Scientist: The target is a phosphoesterase from the TACK group of archaea, and the binder is a 74-residue minibinder.
Target sequence: MARRLLGLISDTHDNLKAVDQALKIFKDYNVKLILHAGDWVAPFTLKRLAQAGIKIIGVFGNNDGEKRLLLEFAKKFNVDLNTEIATININDKNIALIHGTSSIIVEALARSNMFDVVVYGHTHKKELRRIGKTLLINPGEACGYLSGEATVAILDVETIDVKFLTLNV
Starting binder, our first template: QMTEEEFAEERLEIYREEYADFQRENGSSSDDSDDDRRRFIRYMRRSFVRNARRLFGADGSELFDVILEEILNQ

This is the structural model for those sequences.
Amino acid sequence: MARRLLGLISDTHDNLKAVDQALKIFKDYNVKLILHAGDWVAPFTLKRLAQAGIKIIGVFGNNDGEKRLLLEFAKKFNVDLNTEIATININDKNIALIHGTSSIIVEALARSNMFDVVVYGHTHKKELRRIGKTLLINPGEACGYLSGEATVAILDVETIDVKFLTLNV
Amino acid sequence: QMTEEEFAEERLEIYREEYADFQRENGSSSDDSDDDRRRFIRYMRRSFVRNARRLFGADGSELFDVILEEILNQ
């Protein structure tokens, strides 16, 4: 049986080299869906990600100031771009995707028992934490500019297992 | 680690290519194309200045003006 693997990426901040490395990883793992937790910043990241032919669901982050242009590119390249939150149901698992500008909202979502997984970004710091039935995941920053470590994550939806991978940027 | 010069060179290359693509897609003259051009330049500036502040604690505006001149004077 082929596993349903999700690619988790956030805070790309125009680092197209990081995007290329992330796509190589996602293709090697046969990822079927990419979740981008925001801070694309330039639409160039969205364009580059979309050209890989993998389905993408994303949200805006706090540094995504040119929302009109991002939405125009999302429409052009068939990216499902959401303003604040996306909810995804896959194999009877409920996933919330949010940028996480408000840590209180992220915590509330994780404690709500509405979701099996909450994916967020914003902090530029990897996180994997279980709260009740909910797995709270931050894939870290793809750009590597703030922490010095550029990362993405792979989520196995069937097992709710997460693997972090480092990008060479 | 990335130096300020390396960062500027990387941004110049990226912005040059994306701006050229923007021009090809919007080569027809119209009022909307000027608004779109200004939005692209503003977006590039915001991205560069925000990242320059994070990486180098620098304003970034003067360095972006150099980058923009390079892009526009090709």
Structures and binding effects alike are computed with a model, not measured. The first variant is aspartate 34 to glutamate, in the binder's second helix. What does Asp34 touch, and what does the mutation do?

Colleague: Asp34 has no steady contact with the target. The predicted effect is neutral, so the template stays as it is. Glu34 finds no partner either, which fits a change that keeps the negative charge and sits away from the interface.

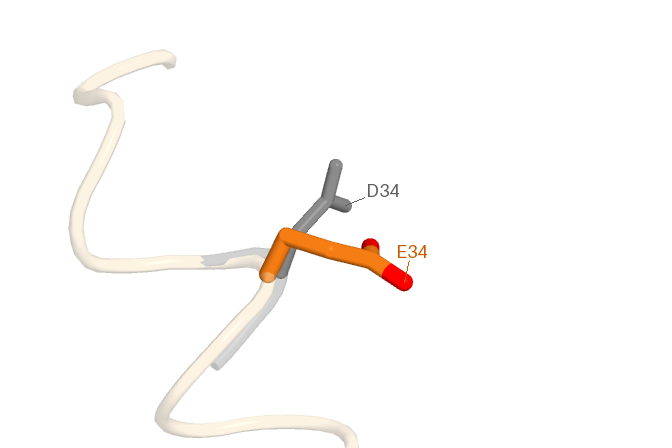
Binder mutation aspartate 34 to glutamate, old side chain gray and new one orange; target residues are blue in these close-ups, but none is near enough to be drawn here. Here and below, any dashes link polar atoms that lie close in one sampled model; the text follows the consensus of the predictions, so the two can differ.

Scientist: Next, a double variant: arginine 11 to alanine in the first helix, with leucine 55 to valine in the second.

Colleague: Arg11 packs against the target's Asp14 and hydrogen-bonds to that residue's backbone and to Tyr145. Leu55 also packs on Tyr145. Predicted binding is weaker, and the template is kept. The model no longer places either new side chain with confidence. Alanine can't replace arginine's charge or hydrogen bonds, which probably matters, but the pair doesn't show how much each mutation contributes.

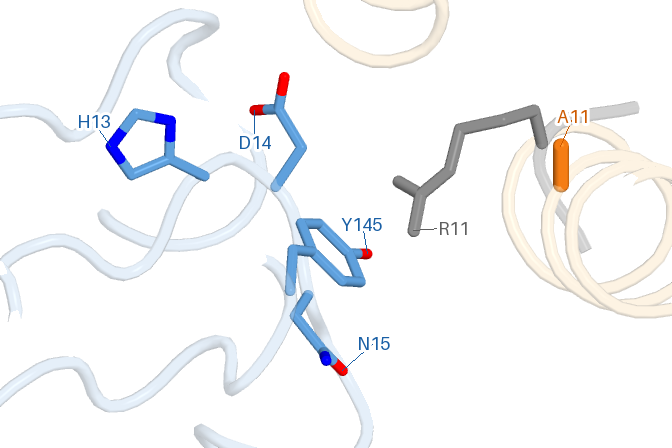
Binder mutation arginine 11 to alanine, with target residues His13, Asp14, Asn15 and Tyr145.

Scientist: And aspartate 36 to asparagine together with tyrosine 43 to glutamine, both in the second helix?

Colleague: Asp36 has no steady target contact. Tyr43 packs on the target's Ala42, Pro43 and Glu66, and its side chain hydrogen-bonds to the backbone of Val41 and Ala42. The predicted effect is again neutral, and the template doesn't change. Gln43 packs on Pro43 and Leu69 instead, while Asn36 stays out of contact. The lost hydrogen bonds would suggest a penalty, so the contacts don't explain this result.

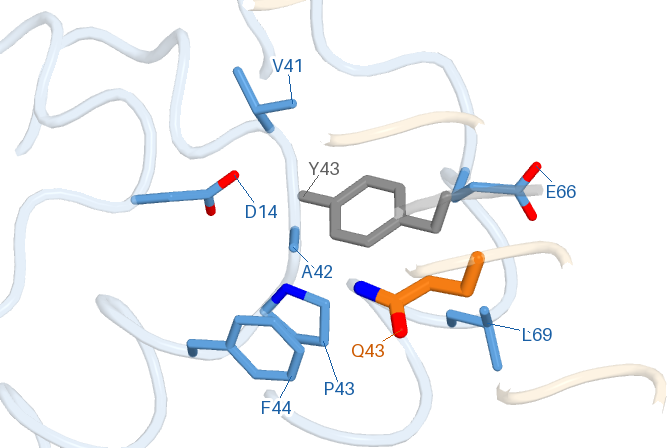
Binder mutation tyrosine 43 to glutamine, with target residues Asp14, Val41, Ala42, Pro43, Phe44, Glu66 and Leu69.

Scientist: Now arginine 46 to tyrosine, one helical turn further along. What is the arginine doing?

Colleague: It forms a salt bridge with the target's Glu66. Replacing it brings a predicted gain, so Tyr46 enters the template. The tyrosine packs on Val41, Ala42 and Glu66 of the target, and its side chain hydrogen-bonds to the backbone of Asn63, Gly65 and Glu66. An aromatic ring with a polar group probably suits this mixed surface better than charge alone, even though the binder's Glu18 loses its salt bridge with the target's Lys47.

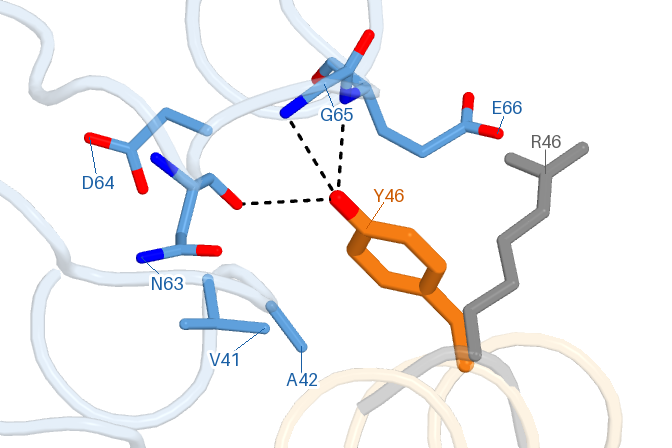
Binder mutation arginine 46 to tyrosine, the old binder laid onto the new pose, with target residues Val41, Ala42, Asn63, Asp64, Gly65 and Glu66.

Scientist: On that template, tyrosine 43 to methionine plus arginine 50 to serine.

Colleague: In the current pose Tyr43 packs on the target's Phe44, Leu69 and Phe73, and Arg50 on Val41. The predicted effect is strongly positive, and both mutations are carried forward. Met43 keeps all three of its predecessor's contacts and adds Pro43, whereas Ser50 has little left to touch. A flexible, greasy side chain plausibly suits that hydrophobic patch, but the two changes were never separated, so the gain belongs to the pair.

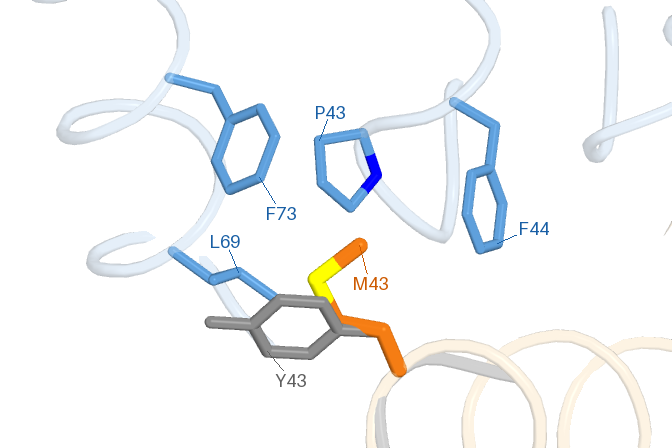
Binder mutation tyrosine 43 to methionine, with target residues Pro43, Phe44, Leu69 and Phe73.

Scientist: Back to the first helix: glutamate 13 to glutamine with glutamate 18 to arginine.

Colleague: Glu13 packs on the target's Lys17 and forms a salt bridge with it. Glu18 packs on Leu16 and Phe44 and pairs with Arg48. Predicted binding is much weaker, so both glutamates stay. Neither replacement is placed confidently. The likely reason is charge: this edge of the target is positive, and the variant removes one acid and turns another into a base. The share of each is unknown.

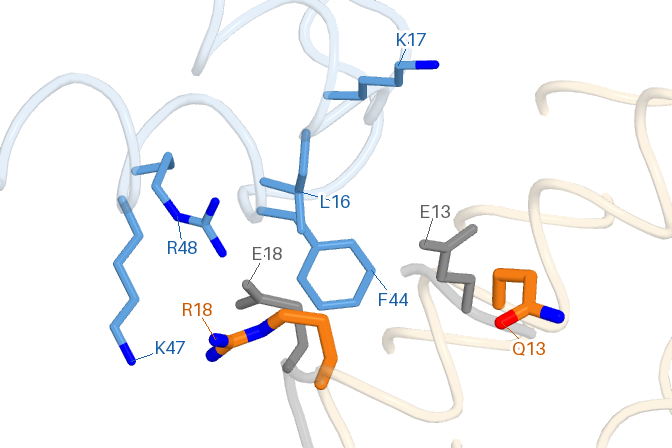
Binder mutations glutamate 13 to glutamine and glutamate 18 to arginine, with target residues Leu16, Lys17, Phe44, Lys47 and Arg48.

Scientist: Arginine 11 to leucine, as a single mutation?

Colleague: On this template Arg11 packs on the target's Asp14 and Tyr145, and hydrogen-bonds to Tyr145 and to the backbone of His13. The variant shows a large predicted loss, and the arginine remains. Leu11 only grazes Asp14 and Tyr145. Leucine is greasy but can't hydrogen-bond through its side chain, which is probably what this polar spot misses.

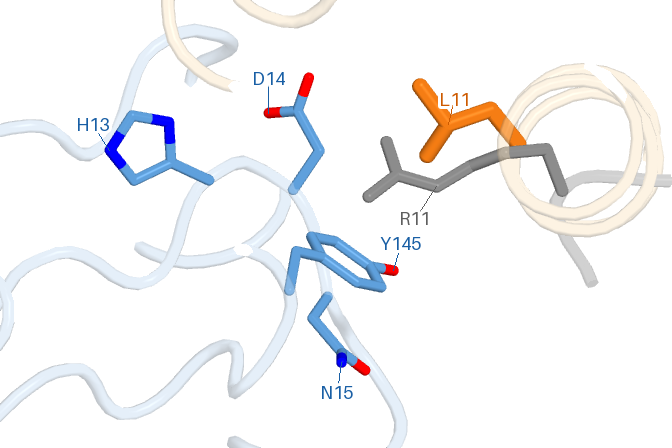
Binder mutation arginine 11 to leucine, with target residues His13, Asp14, Asn15 and Tyr145.

Scientist: Leucine 55 to tyrosine, in the second helix.

Colleague: Leu55 packs on Tyr145 and Leu146 of the target. The predicted effect is negative, and the template holds. Yet Tyr55 keeps both contacts and adds packing and a hydrogen bond to His13. Elsewhere, the binder's Arg11 stops packing on Tyr145 and Glu13 on Lys17. The larger side chain may disturb its neighbours, though the contacts explain this only in part.

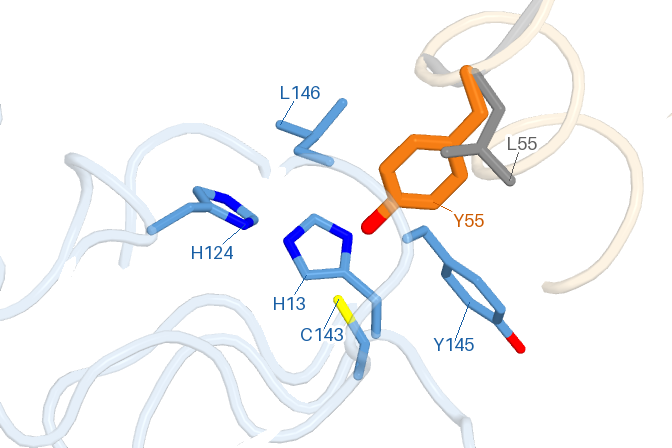
Binder mutation leucine 55 to tyrosine, with target residues His13, His124, Cys143, Tyr145 and Leu146.

Scientist: What about asparagine 51 to histidine?

Colleague: Asn51 packs on the target's His13 and Val41. It also hydrogen-bonds to His13, to that residue's backbone and to Asp14. Predicted binding drops sharply, so asparagine is retained. His51 still bonds to the His13 backbone and packs on His13, Asp14 and Val41, but the other two hydrogen bonds are gone. Met2, Glu10 and Arg11 of the binder also lose their packing on Tyr145. Histidine is probably too bulky a substitute for the small, polar asparagine.

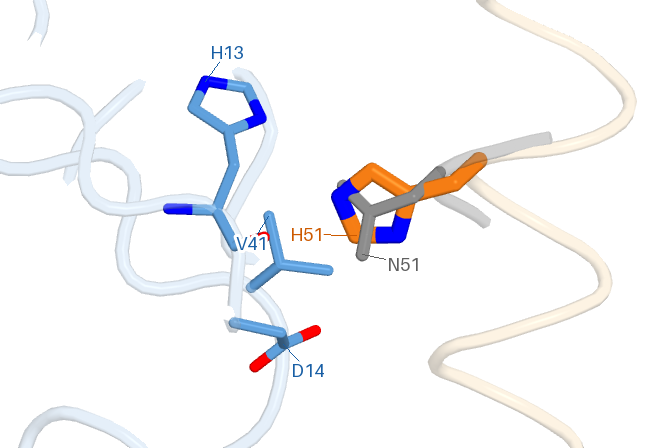
Binder mutation asparagine 51 to histidine, with target residues His13, Asp14 and Val41.

Scientist: Arginine 11 to asparagine, combined with leucine 55 to valine.

Colleague: The old contacts are the ones already described: Arg11 with His13, Asp14 and Tyr145, Leu55 with Tyr145 and Leu146. The result is a large predicted loss, and neither mutation is kept. Asn11 has no steady target contact, and Val55 holds on to Tyr145 only. Asparagine is polar but shorter than arginine and uncharged, so it probably can't reach the same partners. How much the valine adds is unresolved.

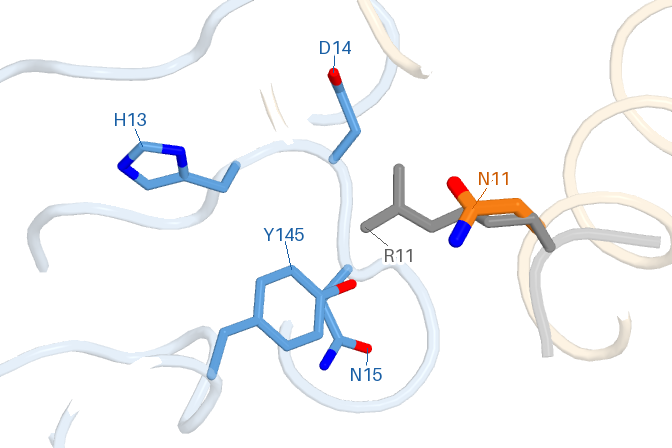
Binder mutation arginine 11 to asparagine, with target residues His13, Asp14, Asn15 and Tyr145.

Scientist: Then arginine 39 to lysine with serine 47 to glycine, both in the second helix.

Colleague: Arg39 forms a salt bridge with the target's Glu72. Ser47 hydrogen-bonds to Asp14 and packs on Phe44. The predicted effect is strongly negative, and the template is unchanged. Lys39 preserves its salt bridge, while Gly47, with no side chain, has only faint contacts. That makes the lost serine the likelier cause, but no variant tests it alone.

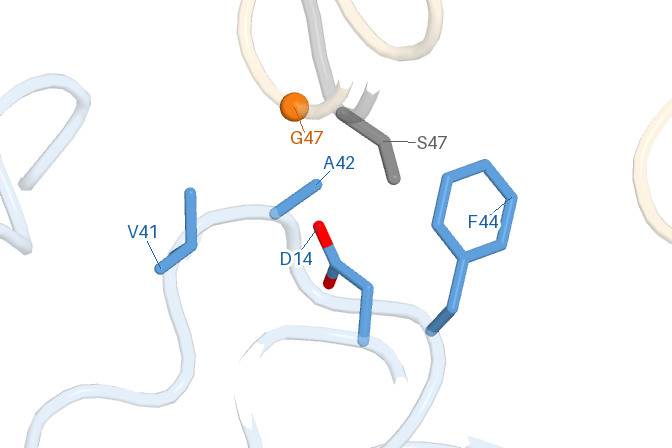
Binder mutation serine 47 to glycine, with target residues Asp14, Val41, Ala42 and Phe44.

Scientist: Phenylalanine 7 to tyrosine alongside arginine 11 to leucine?

Colleague: Phe7 packs on the target's Tyr145, close to where Arg11 makes its contacts. Predicted binding is far weaker, and both original residues stay. Tyr7 still packs on Tyr145, whereas Leu11 again makes only marginal contact. Since leucine 11 alone already gives a large loss, it probably accounts for much of this one. The effect of tyrosine 7 can't be read from the pair.

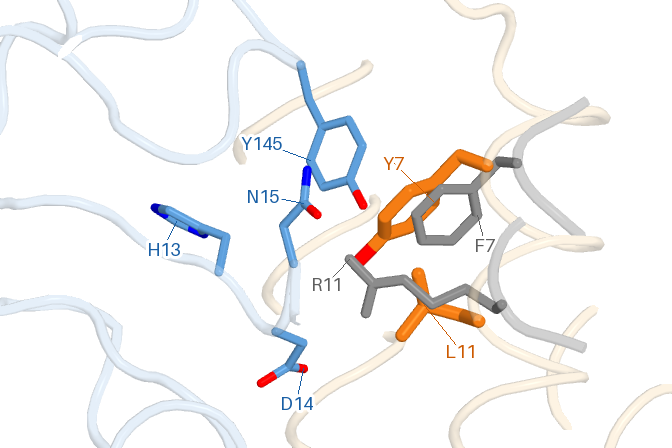
Binder mutations phenylalanine 7 to tyrosine and arginine 11 to leucine, with target residues His13, Asp14, Asn15 and Tyr145.

Scientist: Arginine 11 to histidine, on its own.

Colleague: This replaces the same arginine, with its hydrogen bonds to Tyr145 and the His13 backbone, by a shorter side chain that can still hydrogen-bond. There is a predicted loss, and Arg11 remains in the template. His11 packs on the target's Asp14 but makes neither hydrogen bond, probably because it is too short. The binder's Glu13 also loses Lys17, and Arg39 loses Glu72.

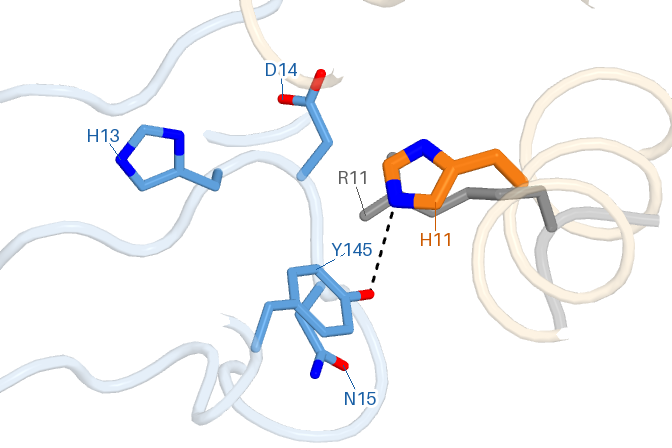
Binder mutation arginine 11 to histidine, with target residues His13, Asp14, Asn15 and Tyr145.

Scientist: Arginine 54 to glutamine, near the end of the interface on the second helix.

Colleague: Arg54 has only weak contact with the target's His13, Asn63, His124 and Leu146. The predicted effect is neutral, so arginine stays. Gln54 packs on Asn63 and its side chain hydrogen-bonds to that residue's backbone. Exchanging one polar side chain for another seems to matter little here, even with the added bond.

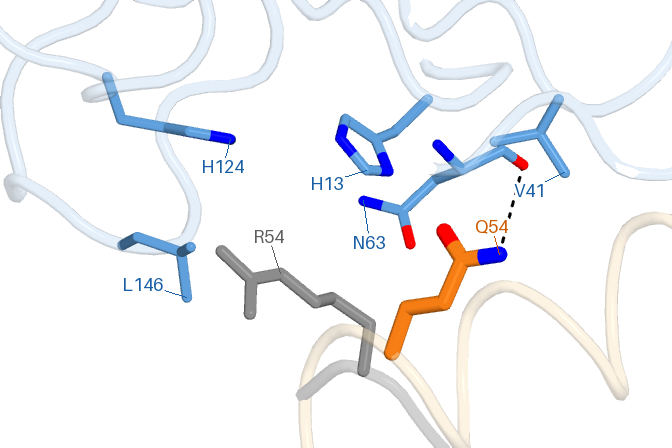
Binder mutation arginine 54 to glutamine, with target residues His13, Val41, Asn63, His124 and Leu146.

Scientist: Methionine 43 to phenylalanine with asparagine 51 to serine.

Colleague: Met43 packs on Pro43, Phe44, Leu69 and Phe73 of the target, and Asn51 has its hydrogen bonds to His13 and Asp14. The variant brings a large predicted loss, and the template is kept. Phe43 touches only Phe44 and Leu69, and Ser51 merely brushes His13. Serine is polar but probably too short to replace asparagine. Blame can't be divided between the two positions.

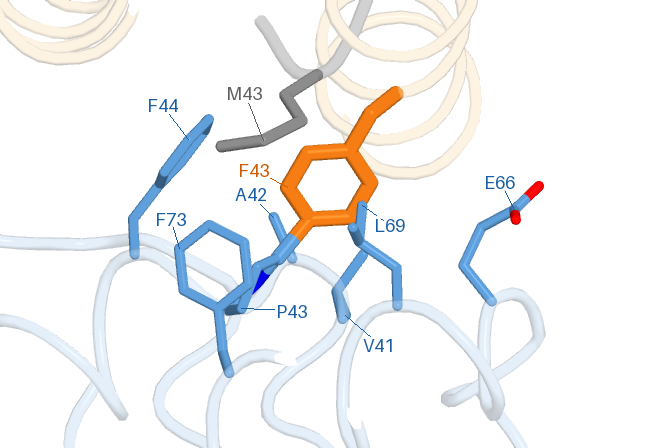
Binder mutation methionine 43 to phenylalanine, with target residues Val41, Ala42, Pro43, Phe44, Glu66, Leu69 and Phe73.

Scientist: Arginine 54 to phenylalanine.

Colleague: The arginine is the same loosely engaged one as before. Here the predicted effect is positive, and Phe54 joins the template. It packs on the target's His13, His124 and Leu146. An aromatic side chain probably uses this surface better than the polar ones do, and the gain comes despite Arg11 losing its packing on Tyr145 and Leu55 its packing on Leu146.

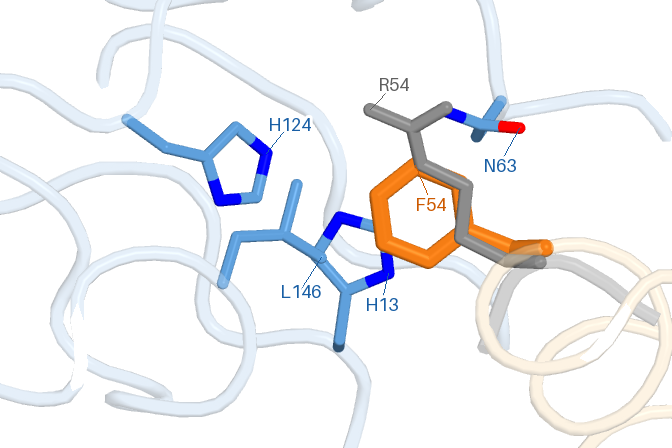
Binder mutation arginine 54 to phenylalanine, with target residues His13, Asn63, His124 and Leu146.

Scientist: Which design is the overall best, then?

Colleague: This last template, which carries tyrosine 46, methionine 43, serine 50 and phenylalanine 54. Its predicted binding is far stronger than the starting design's.
Final binder: QMTEEEFAEERLEIYREEYADFQRENGSSSDDSDDDRRRFIRMMRYSFVSNARFLFGADGSELFDVILEEILNQ

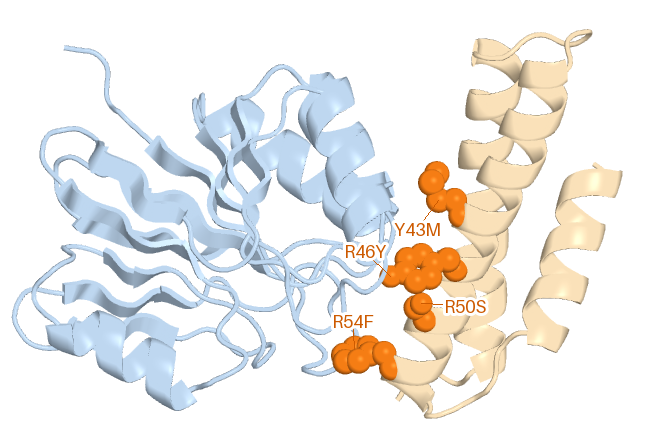
The whole final complex, target pale blue and binder pale orange, with the side chains that differ from the start as orange spheres.

Scientist: So what does this target want from a binder?

Colleague: The predictions favor arginine at binder position 11, where it reaches the target's Tyr145 and the His13 backbone. Leucine and histidine each lose on their own, and alanine and asparagine lose in pairs. Position 51 favors asparagine: histidine alone costs a lot, and serine fails in a pair.

Scientist: And the greasy contacts?

Colleague: Tyrosine at 46 suits the stretch from Val41 to Glu66, combining packing with hydrogen bonds. Phenylalanine at 54 covers His13, His124 and Leu146, where glutamine brings no gain. Methionine at 43 fits the patch around Phe44, Leu69 and Phe73, though it was only tried together with serine 50. Leucine at 55 is preferred to tyrosine, while valine there was never tested alone.

Scientist: What should a designer avoid?

Colleague: Removing acids that face Lys17 and Arg48: glutamates 13 and 18 look valuable, though they were only changed together. Stripping the side chain from serine 47 also looks risky, with the same caveat. Changes without target contact, like the one at 34, are predicted to do little.